# Side-chain replacements in an antibody Fv modelled against a MerR family regulator

The target was a MerR family transcriptional regulator from Actinomycetes, or possibly one domain of it.

Target sequence: MTTLTPAATADRTGVSLDTLRYYEREGLIGPIRRTAGGRRQYTEDDVFWIGLVTCFREAGLGIADLRGFVAMLRAEHSVQDRVAFLRERRTVLEERVEALRRAIKVLDEKIDYYGGA

Starting Fv, numbered sequentially along each chain: VH: EVQLQQSGPVLVKPGASVKISCKASGYSFDDDVMHWVRQSNGKSLEWIGRIDTTDDSTSYKHNFKDKASLTVDKSSSTAYMELHSLTSEDSAVYYCARDALRYWGQGTTLTVSS VL: QAVVTQESALTTSPGETVTLTCRSSTGPVTFGNFANWVQEKPDHLFTGLIAGTSIRAPGVPARFSGSLIGDKAALTITGAQTEDEAIYFCALIYGDDWVFGGGTKLTVL

Computed backbone of the complex, before any changes:
């Protein structure tokens, strides 16, 4: 397949036209080709990237994380480099979970103190 | 409110052609993709093809490319599917659907009987 | 040529979590297959629930979610209700081709 219209791209990917423009604006896809009349033309590669970005966004990755991940994949880094990036992100999330656990422990201690358990 | 209103049931003889309509309302028809799908005897759904109202481009499932012809009339916001060289195996309920299959018409029953 | 396979029937109870699966004969289901989930209720009432693997259609209750689990696409109903009794079809996209599974009849008792 050569190219898809914006309508056909939204239909296949399940995202809205506004979402497609948002992804392009944020650097998550593109640059998107244009006809002589200025209409966007999406390639099969663009459609693949839209699917990937959408999947990770639905998994809870923020825009900054998405930009970094897309940049890593597009730059053709090694598999080891991609794994290292993901492990770093995982480590940051584990640290946040541990901080929350400590806060919960403090609340439990206060609850015990005031409840006289 | 998005509505897809299909033409009524059709009874034809083998070898005939039929044209099924799908009138859209409640949204802009100018930048839309209309799918056509059939269901035979309450069995699985079969995707027939799609038409993009932006440029009238079509894509068909391989086994339907000589069976179905999809067109649109933007002035009436209506999509059409013409089915050719009908056999009893084409007896089914035919549906139009849009927006990544989110919205469906009520179905058109086609019976091919001698 | 691709075959999409679903459970033929599943039974659940109100309040239970149930997961329907959608398998591809060509290999693992990926985000590039843009899994769709469609509900058929009595009187031939078809409604799209999920597109693009996980994107809930407007107005679809939050108890419906789409995902990839292992090698399959999945539709999860968290806290099933009696009104969820229906037939559920998945569709996977292969290039320009959309391929439906055989449908799963969900019974809620």
């Amino acid at each position: 397949m050569t190219t898809l219209t914006p309508a056909a791209t939204a239909d296949r990917t399940g995202v809205s036209l506004d979402t497609l423009r948002y992804y392009e604006r944020e650097g998550l896809i593109g640059p998107i080709r244009r006809t002589a009349g200025g209409r966007r033309q999406y390639t099969e590669d663009d459609v693949f990237w839209i699917g990937l970005v959408t999947c990770f966004r639905e998994a809870g990755l923020g825009i900054a994380d998405l930009r970094g991940f897309v940049a890593m994949l597009r730059a053709e880094h090694s598999v080891q480099d991609r794994v290292a990036f993901l492990r770093e992100r995982r480590t940051v999330l584990e640290e946040r979970v541990e901080a929350l656990r400590r806060a919960i422990k403090v609340l439990d201690e206060k609850i015990d103190y005031y409840g006289g358990a | 409110e998005v509505q897809l209103q299909q033409s009524g049931p059709v009874l034809v003889k083998p070898g005939a052609s039929v044209k099924i309509s799908c009138k859209a309302s409640g949204y802009s028809f100018d930048d839309d993709v209309m799918h056509w799908v059939r269901q035979s005897n309450g069995k699985s759904l079969e995707w027939i093809g799609r038409i993009d109202t932006t440029d009238d481009s079509t894509s068909y499932k391989h086994n339907f490319k000589d069976k179905a012809s999809l067109t649109v009339d933007k002035s009436s916001s209506t999509a059409y599917m013409e089915l050719h060289s009908l056999t009893s195996e084409d007896s089914a309920v035919y549906y139009c659907a849009r927006d990544a299959l989110r919205y469906w018409g009520q179905g058109t029953t086609l019976t091919v009987s001698s | 040529q691709a075959v999409v396979t679903q459970e033929s029937a599943l039974t659940t109870s109100p309040g239970e979590t149930v997961t329907l699966t959608c398998r591809s004969s060509t290999g693992p289901v990926t985000f590039g297959n843009f899994a769709n989930w469609v509900q058929e209720k009595p009187d031939h009432l078809f409604t799209g629930l999920i597109a693009g693997t996980s994107i809930r259609a407007p107005g679809v209750p939050a108890r419906f979610s789409g995902s990839l689990i292992g090698d399959k696409a999945a539709l999860t109903i968290t806290g099933a209700q009696t009104e969820d009794e229906a037939i559920y079809f998945c569709a996977l996209i292969y290039g320009d081709d959309w391929v439906f599974g055989g449908g799963t009849k969900l019974t809620v008792l």

All structures and outcomes were computed predictions, and no affinity was measured.

## Threonine in place of VH Ala100

The starting design, which served as the template, was given threonine in place of VH Ala100. Its predicted grip on the target was thereby loosened. In CDR-H3, alanine had packed against target Asp11 and hydrogen-bonded to it through the backbone. Threonine kept both contacts, bonded to the Asp11 backbone and reached target Gly14. These gains did not explain the decline, although the site may have been too tight for a branched residue. Alanine was retained.

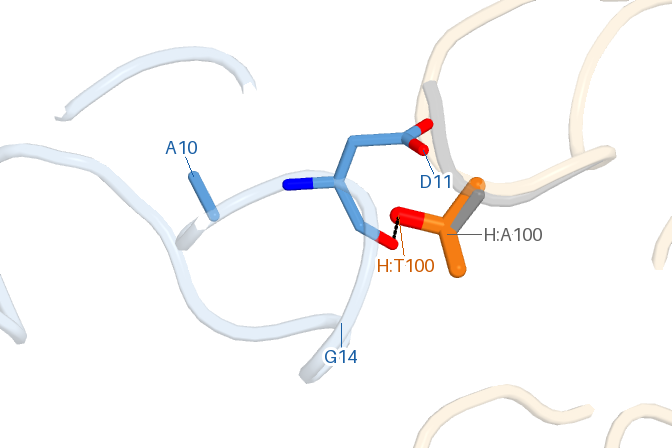
Threonine in place of VH Ala100 near target Ala10, Asp11 and Gly14, with the old side chain gray, the new one orange and target residues blue. Each close-up shows one of several predicted models, with close polar atoms joined by dashes; the text counts only contacts that most of the models share.

## Histidine in place of VH Asp32 and valine in place of VH Thr54

For predicted binding, histidine in place of VH Asp32 with valine in place of VH Thr54 was very harmful. Asp32 in CDR-H1 had grazed target Ala7, while Thr54 in CDR-H2 had rested against target Thr5 and Arg39. The mutant had no reliable pose and was discarded. Losing a hydroxyl beside these polar loop residues may have mattered, but the replacements could not be judged separately.

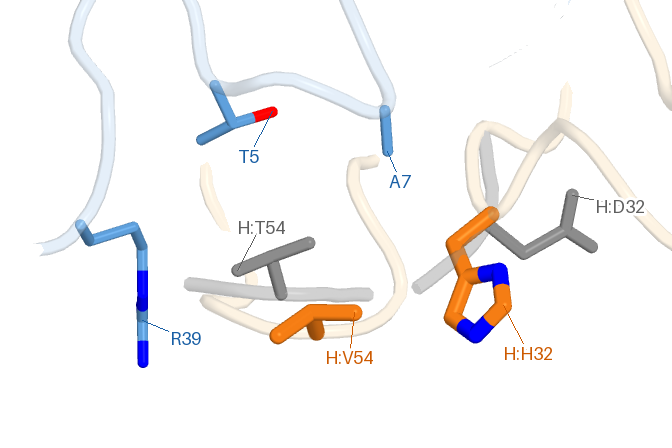
Histidine at VH 32 and valine at VH 54, overlaid on the template pose near target Thr5, Ala7 and Arg39.

## Leucine in place of VH Ala100 and of VL Asp96

Leucine in place of both VH Ala100 and VL Asp96 greatly weakened the predicted interaction. No convincing complex emerged, and the template stood. Asp96 in CDR-L3 had formed a salt bridge with target Arg12, which leucine could not supply. Crowding at VH 100, beside target Asp11, was an equally plausible cause.

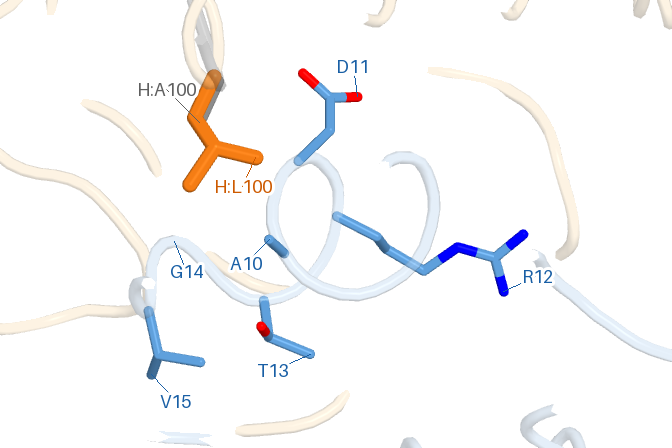
Leucine at VH 100, overlaid on the template pose near target Ala10 through Val15.

## Arginine in place of VH Val33

Arginine in place of VH Val33 appeared to impair predicted binding severely. This CDR-H1 valine had lain against Ala7, Ala8 and Asp11 on a target helix. Arginine might in principle have paired with Asp11, but the mutant could not be placed with confidence, suggesting that the long side chain did not fit. Valine stayed.

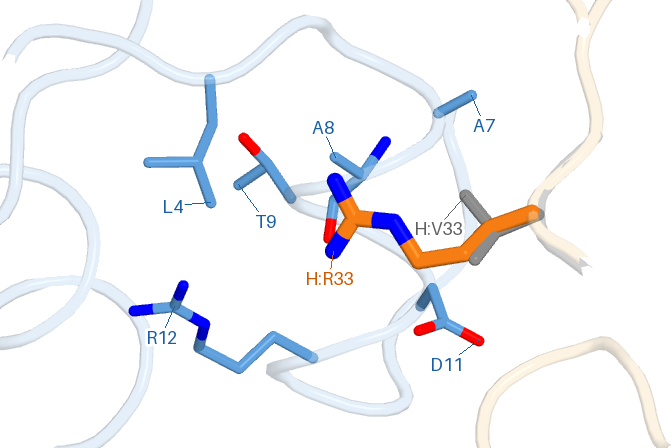
Arginine at VH 33, overlaid on the template pose near target Leu4, Ala7, Ala8, Thr9, Asp11 and Arg12.

## Threonine in place of VH Asp52

The binder was altered by threonine in place of VH Asp52, and its modelled grip tightened. The CDR-H2 aspartate had hydrogen-bonded to target Thr5, whereas threonine only brushed Thr5 and Ala8. The contacts alone did not account for the gain; possibly a neutral residue cost less to shield from water than a carboxylate. This mutant became the template.

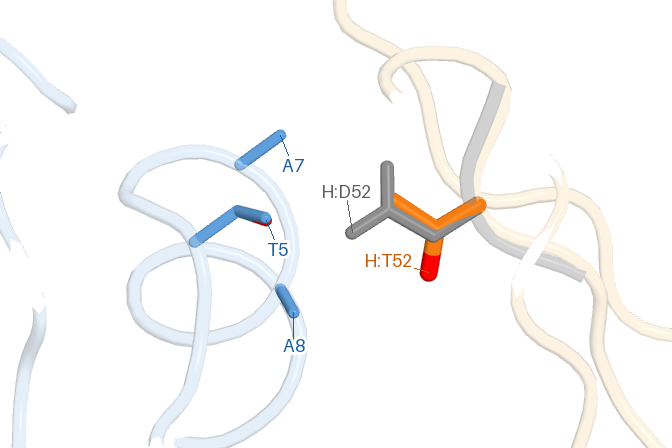
Threonine in place of VH Asp52 near target Thr5, Ala7 and Ala8.

## Tyrosine in place of VH His35 and leucine in place of VH Asp55

Tyrosine in place of VH His35 with leucine in place of VH Asp55 was highly detrimental to computed binding. His35 in CDR-H1 had packed against and hydrogen-bonded to target Asp11, while Asp55 in CDR-H2 had only skimmed target Thr5. The mutant lacked a dependable pose and was dropped. Disruption of the histidine bond seemed the likelier cause, though neither replacement was tested alone.

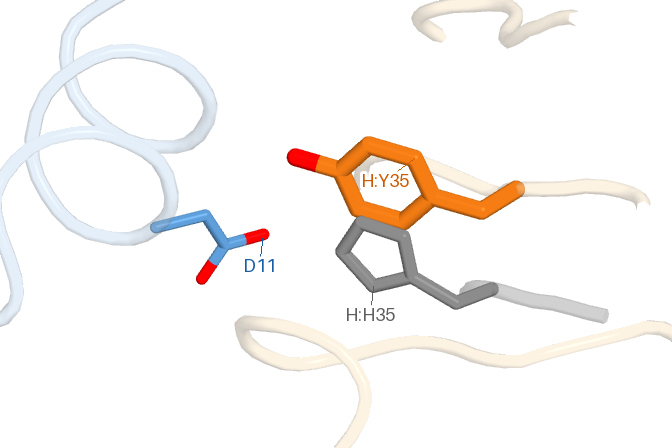
Tyrosine in place of VH His35 near target Asp11.

## Glycine in place of VH Ser57

Glycine in place of VH Ser57 left the predicted interaction essentially alone. Neither residue made lasting contact with the target from this CDR-H2 position, so the hydroxyl was apparently dispensable. The template kept serine.

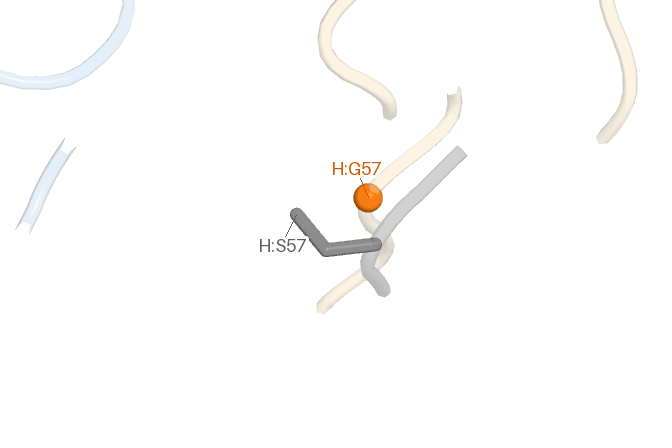
Glycine in place of VH Ser57, with no target residue close enough to draw.

## Aspartate in place of VL Ser54 and glutamate in place of VL Asp96

Aspartate in place of VL Ser54 with glutamate in place of VL Asp96 appeared to impair modelled binding greatly. No trustworthy pose was found, and both were rejected. Ser54 in CDR-L2 had lightly touched target Glu58, so aspartate there risked repulsion. Glutamate preserved the charge that had paired with target Arg12, but its extra length could have strained that bridge or brought it nearer target Glu44.

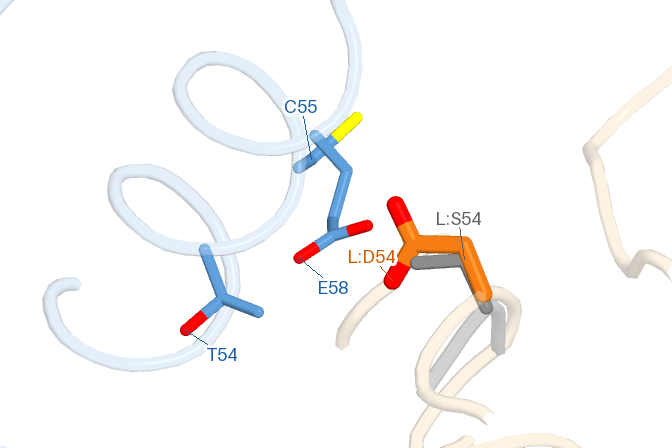
Aspartate at VL 54, overlaid on the template pose near target Thr54, Cys55 and Glu58.

## Glycine in place of VH Asp56

The binder received glycine in place of VH Asp56, and its predicted grip stayed about as it was. This CDR-H2 position had no persistent target contact before or after, suggesting that its charge contributed little. The template was unchanged.

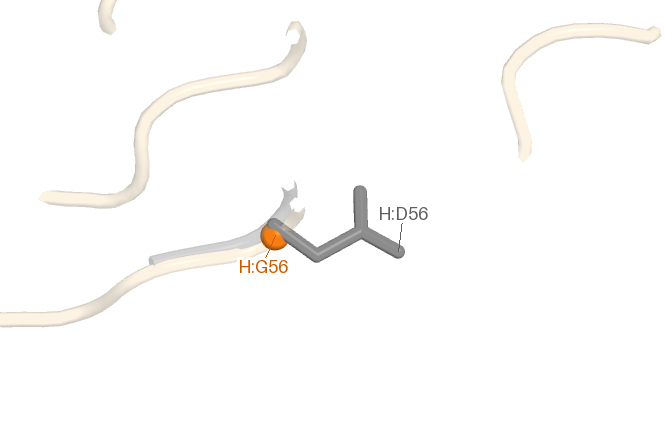
Glycine in place of VH Asp56, with no target residue within drawing range.

## Serine in place of VL Ala51 and arginine in place of VL Ile93

For predicted binding, serine in place of VL Ala51 with arginine in place of VL Ile93 was harmful. At framework position 51, both residues merely grazed target Gly14. In CDR-L3, isoleucine had packed against target Arg12. Arginine kept that contact and gained a salt bridge to target Asp11, but also set a positive charge beside Arg12. Repulsion may have outweighed the bridge, although serine could not be excluded as a cause. Neither was kept.

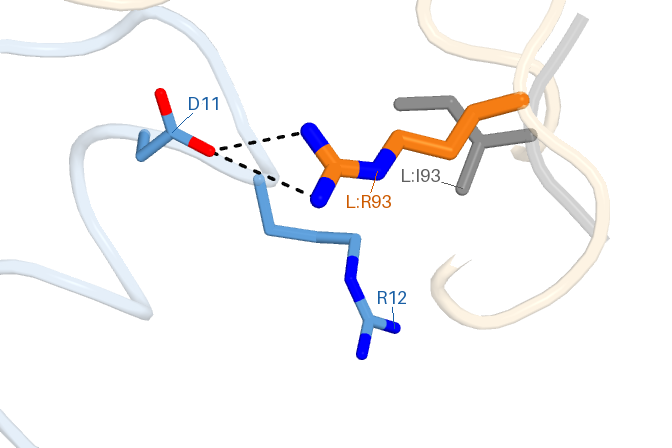
Arginine in place of VL Ile93 near target Asp11 and Arg12.

## Threonine in place of VL Phe31 and glutamine in place of VL Ile55

Threonine in place of VL Phe31 with glutamine in place of VL Ile55 left the computed interaction much the same. In CDR-L1, phenylalanine had covered target Phe48, Gly51 and Leu52, whereas threonine met Gly51 and Cys55. In CDR-L2, glutamine gave up isoleucine's contacts with target Gly14 and Val15, kept target Thr54 and hydrogen-bonded to target Glu58. The new bond may have offset lost packing, or both sites may have been tolerant. The pair was not adopted.

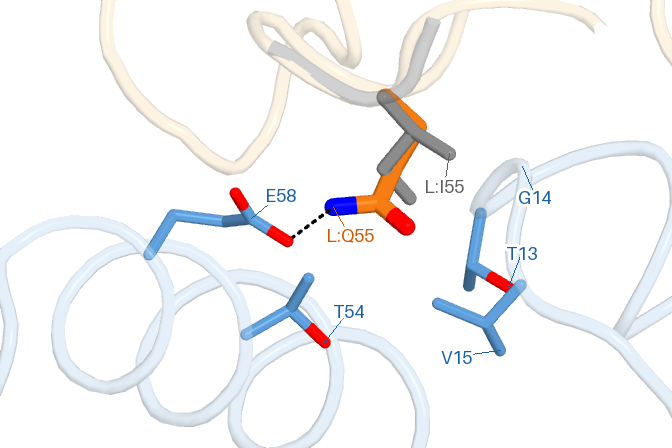
Glutamine in place of VL Ile55 near target Thr13, Gly14, Val15, Thr54 and Glu58.

## Alanine in place of VH Asp31

Alanine in place of VH Asp31 appeared to impair predicted binding sharply, leaving no well-defined complex. In the template, this CDR-H1 aspartate had made only glancing contact with target Ala7, too little to explain so large a loss. Its charge or its influence on the loop may have mattered, and it was retained.

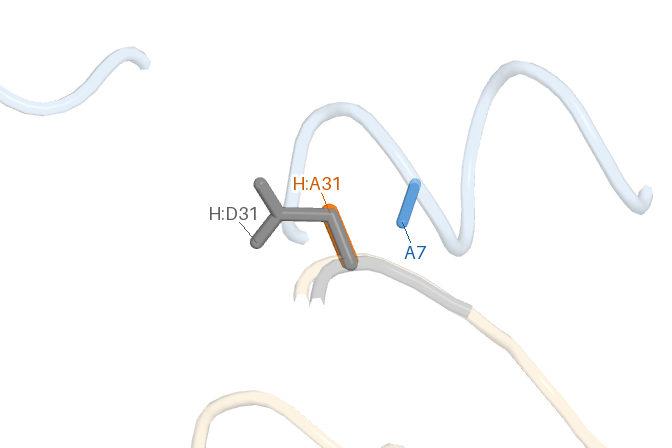
Alanine at VH 31, overlaid on the template pose near target Ala7.

## Glycine in place of VH Asp56 and leucine in place of VL Gly32

The binder was altered by glycine in place of VH Asp56 and leucine in place of VL Gly32, and its predicted grip tightened. VH 56 remained out of contact. In CDR-L1, where Gly32 had made no stable contact, leucine packed against target Phe48. Because Gly56 alone had been neutral, this hydrophobic contact was the probable source of the gain.

Elsewhere, VH Val33 lost contact with target Ala7, while VH Asp31 settled against that residue and hydrogen-bonded to its backbone and to target Thr5. Both replacements entered the template.

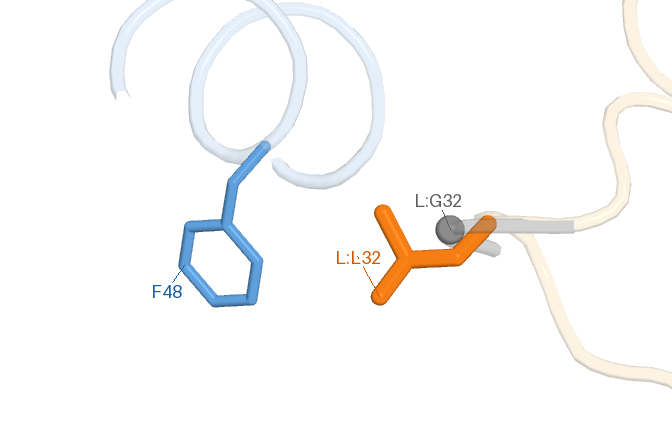
Leucine in place of VL Gly32 near target Phe48.

## Arginine in place of VH Asp99 and glutamate in place of VL Gly95

Arginine in place of VH Asp99 with glutamate in place of VL Gly95 was very harmful to modelled binding. Asp99 in CDR-H3 had brushed target Asp11, and arginine only skimmed Ala7, Ala10 and Asp11, forming no salt bridge. In CDR-L3, the backbone hydrogen bond from Gly95 to target Arg12 gave way to a faint contact. VH Asp31 also lost its hold on target Thr5 and Ala7. Complementary charges apparently could not make up for disturbed geometry, and the mutant was discarded.

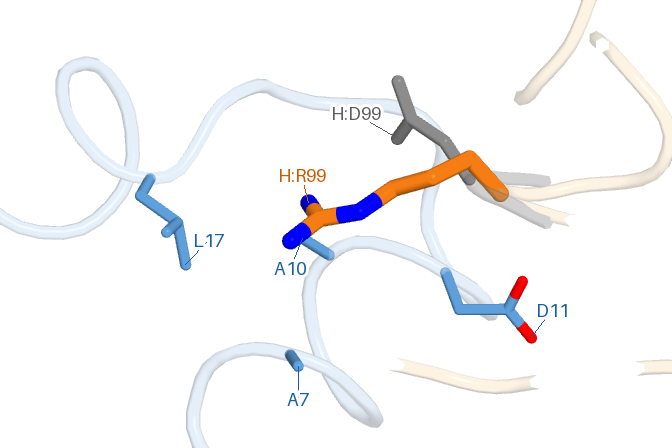
Arginine in place of VH Asp99 near target Ala7, Ala10, Asp11 and Leu17.

## Glutamine in place of VH Arg102

Glutamine in place of VH Arg102 greatly weakened the predicted interaction. The CDR-H3 arginine had hydrogen-bonded to the backbone of target Gly14, in a loop. Glutamine can also donate hydrogen bonds, but the mutant had no credible pose, implying that arginine's reach or charge was needed. Arginine stayed.

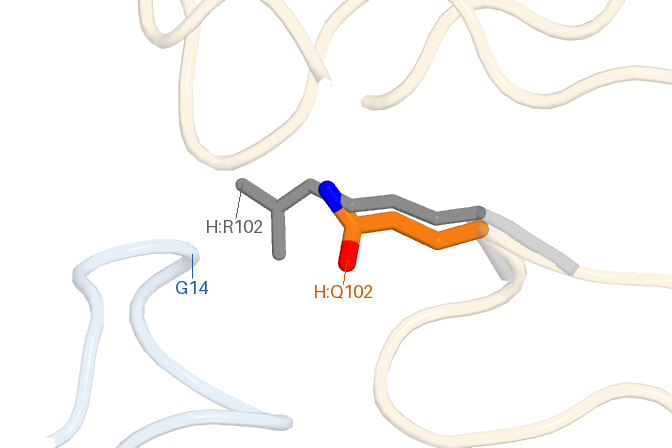
Glutamine at VH 102, overlaid on the template pose near target Gly14.

## Leucine in place of VH Asp31 and of VL Phe31

Leucine in place of both VH Asp31 and VL Phe31 appeared to impair computed binding severely. The binding mode became uncertain, and neither was kept. In this template, Asp31 had formed a salt bridge with target Arg39 besides its bonds to Thr5 and Ala7, and Phe31 had covered target Phe48, Gly51, Leu52 and Cys55. Given the earlier results with alanine at VH 31 and threonine at VL 31, losing the aspartate was the likelier cause.

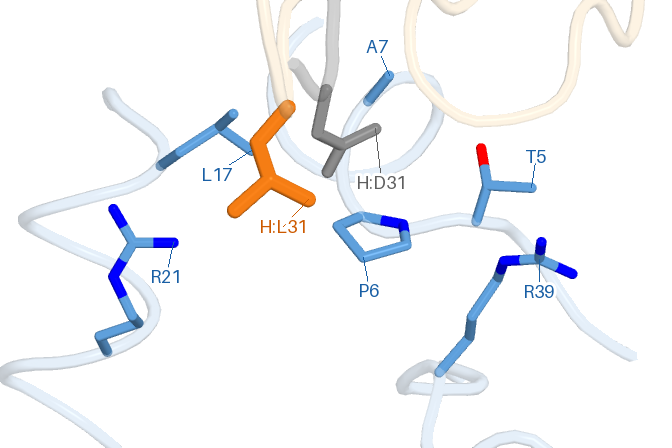
Leucine in place of VH Asp31 near target Thr5, Pro6, Ala7, Leu17, Arg21 and Arg39.

## Tyrosine in place of VH Asp99 and of VH Ala100

The binder was given tyrosine in place of both VH Asp99 and VH Ala100. Its predicted grip was thereby greatly loosened, with no reliable pose, and the template stood. Asp99 had touched target Asp11 lightly, and Ala100 had packed against and bonded to it. Two aromatic rings probably overfilled this space, consistent with the decline in every mutant that enlarged VH 100.

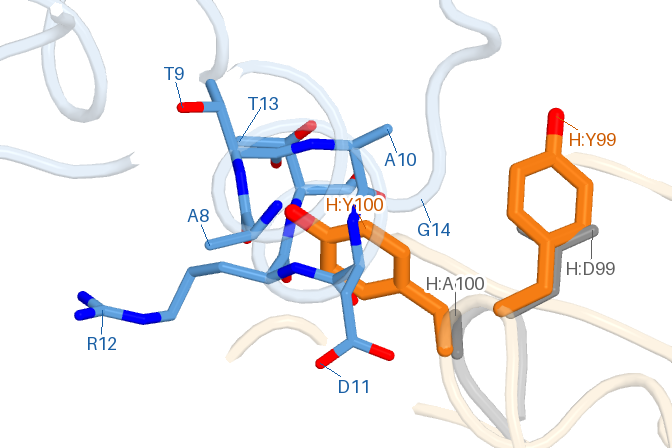
Tyrosines at VH 99 and 100, overlaid on the template pose near target Ala8 through Gly14.

## The resulting design and the target's preferences

The best design carried threonine in place of VH Asp52, glycine in place of VH Asp56 and leucine in place of VL Gly32. It was predicted to bind far better than the starting Fv, with a confidently modelled interface.

Final sequence: VH: EVQLQQSGPVLVKPGASVKISCKASGYSFDDDVMHWVRQSNGKSLEWIGRITTTDGSTSYKHNFKDKASLTVDKSSSTAYMELHSLTSEDSAVYYCARDALRYWGQGTTLTVSS VL: QAVVTQESALTTSPGETVTLTCRSSTGPVTFLNFANWVQEKPDHLFTGLIAGTSIRAPGVPARFSGSLIGDKAALTITGAQTEDEAIYFCALIYGDDWVFGGGTKLTVL

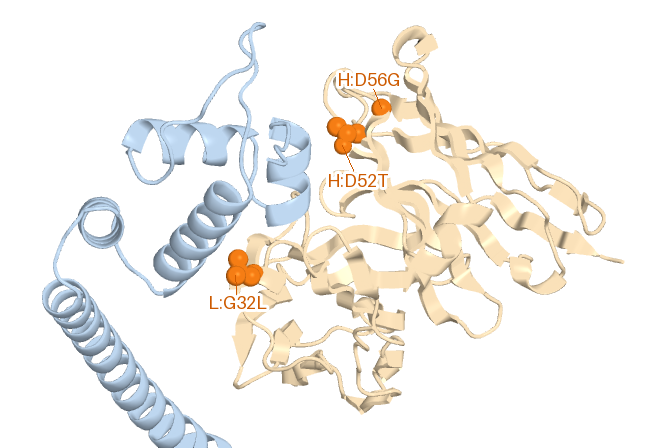
The final complex, with the target pale blue, the binder pale orange and side chains differing from the start as orange spheres.

The predictions favored a close fit around target Asp11 and Arg12. Asp11 was held by hydrogen bonds from VH His35 and the backbone of a small VH Ala100, with VH Val33 and VL Trp98 packed alongside. Arg12 met nonpolar VL Phe34 and Ile93 and the backbone of VL Gly95, and both mutants that replaced its salt-bridge partner, VL Asp96, fared poorly.

Around this centre, the models favored aspartate at VH 31 for target Thr5, Ala7 and Arg39, arginine at VH 102 for the Gly14 backbone, neutral threonine at VH 52 and hydrophobic leucine at VL 32 against target Phe48. VH 56 and 57 tolerated glycine. The predictions argued against added bulk at VH 33 or 100 and, less certainly because those replacements came in pairs, against positive charge beside target Arg12 or negative charge beside target Glu58.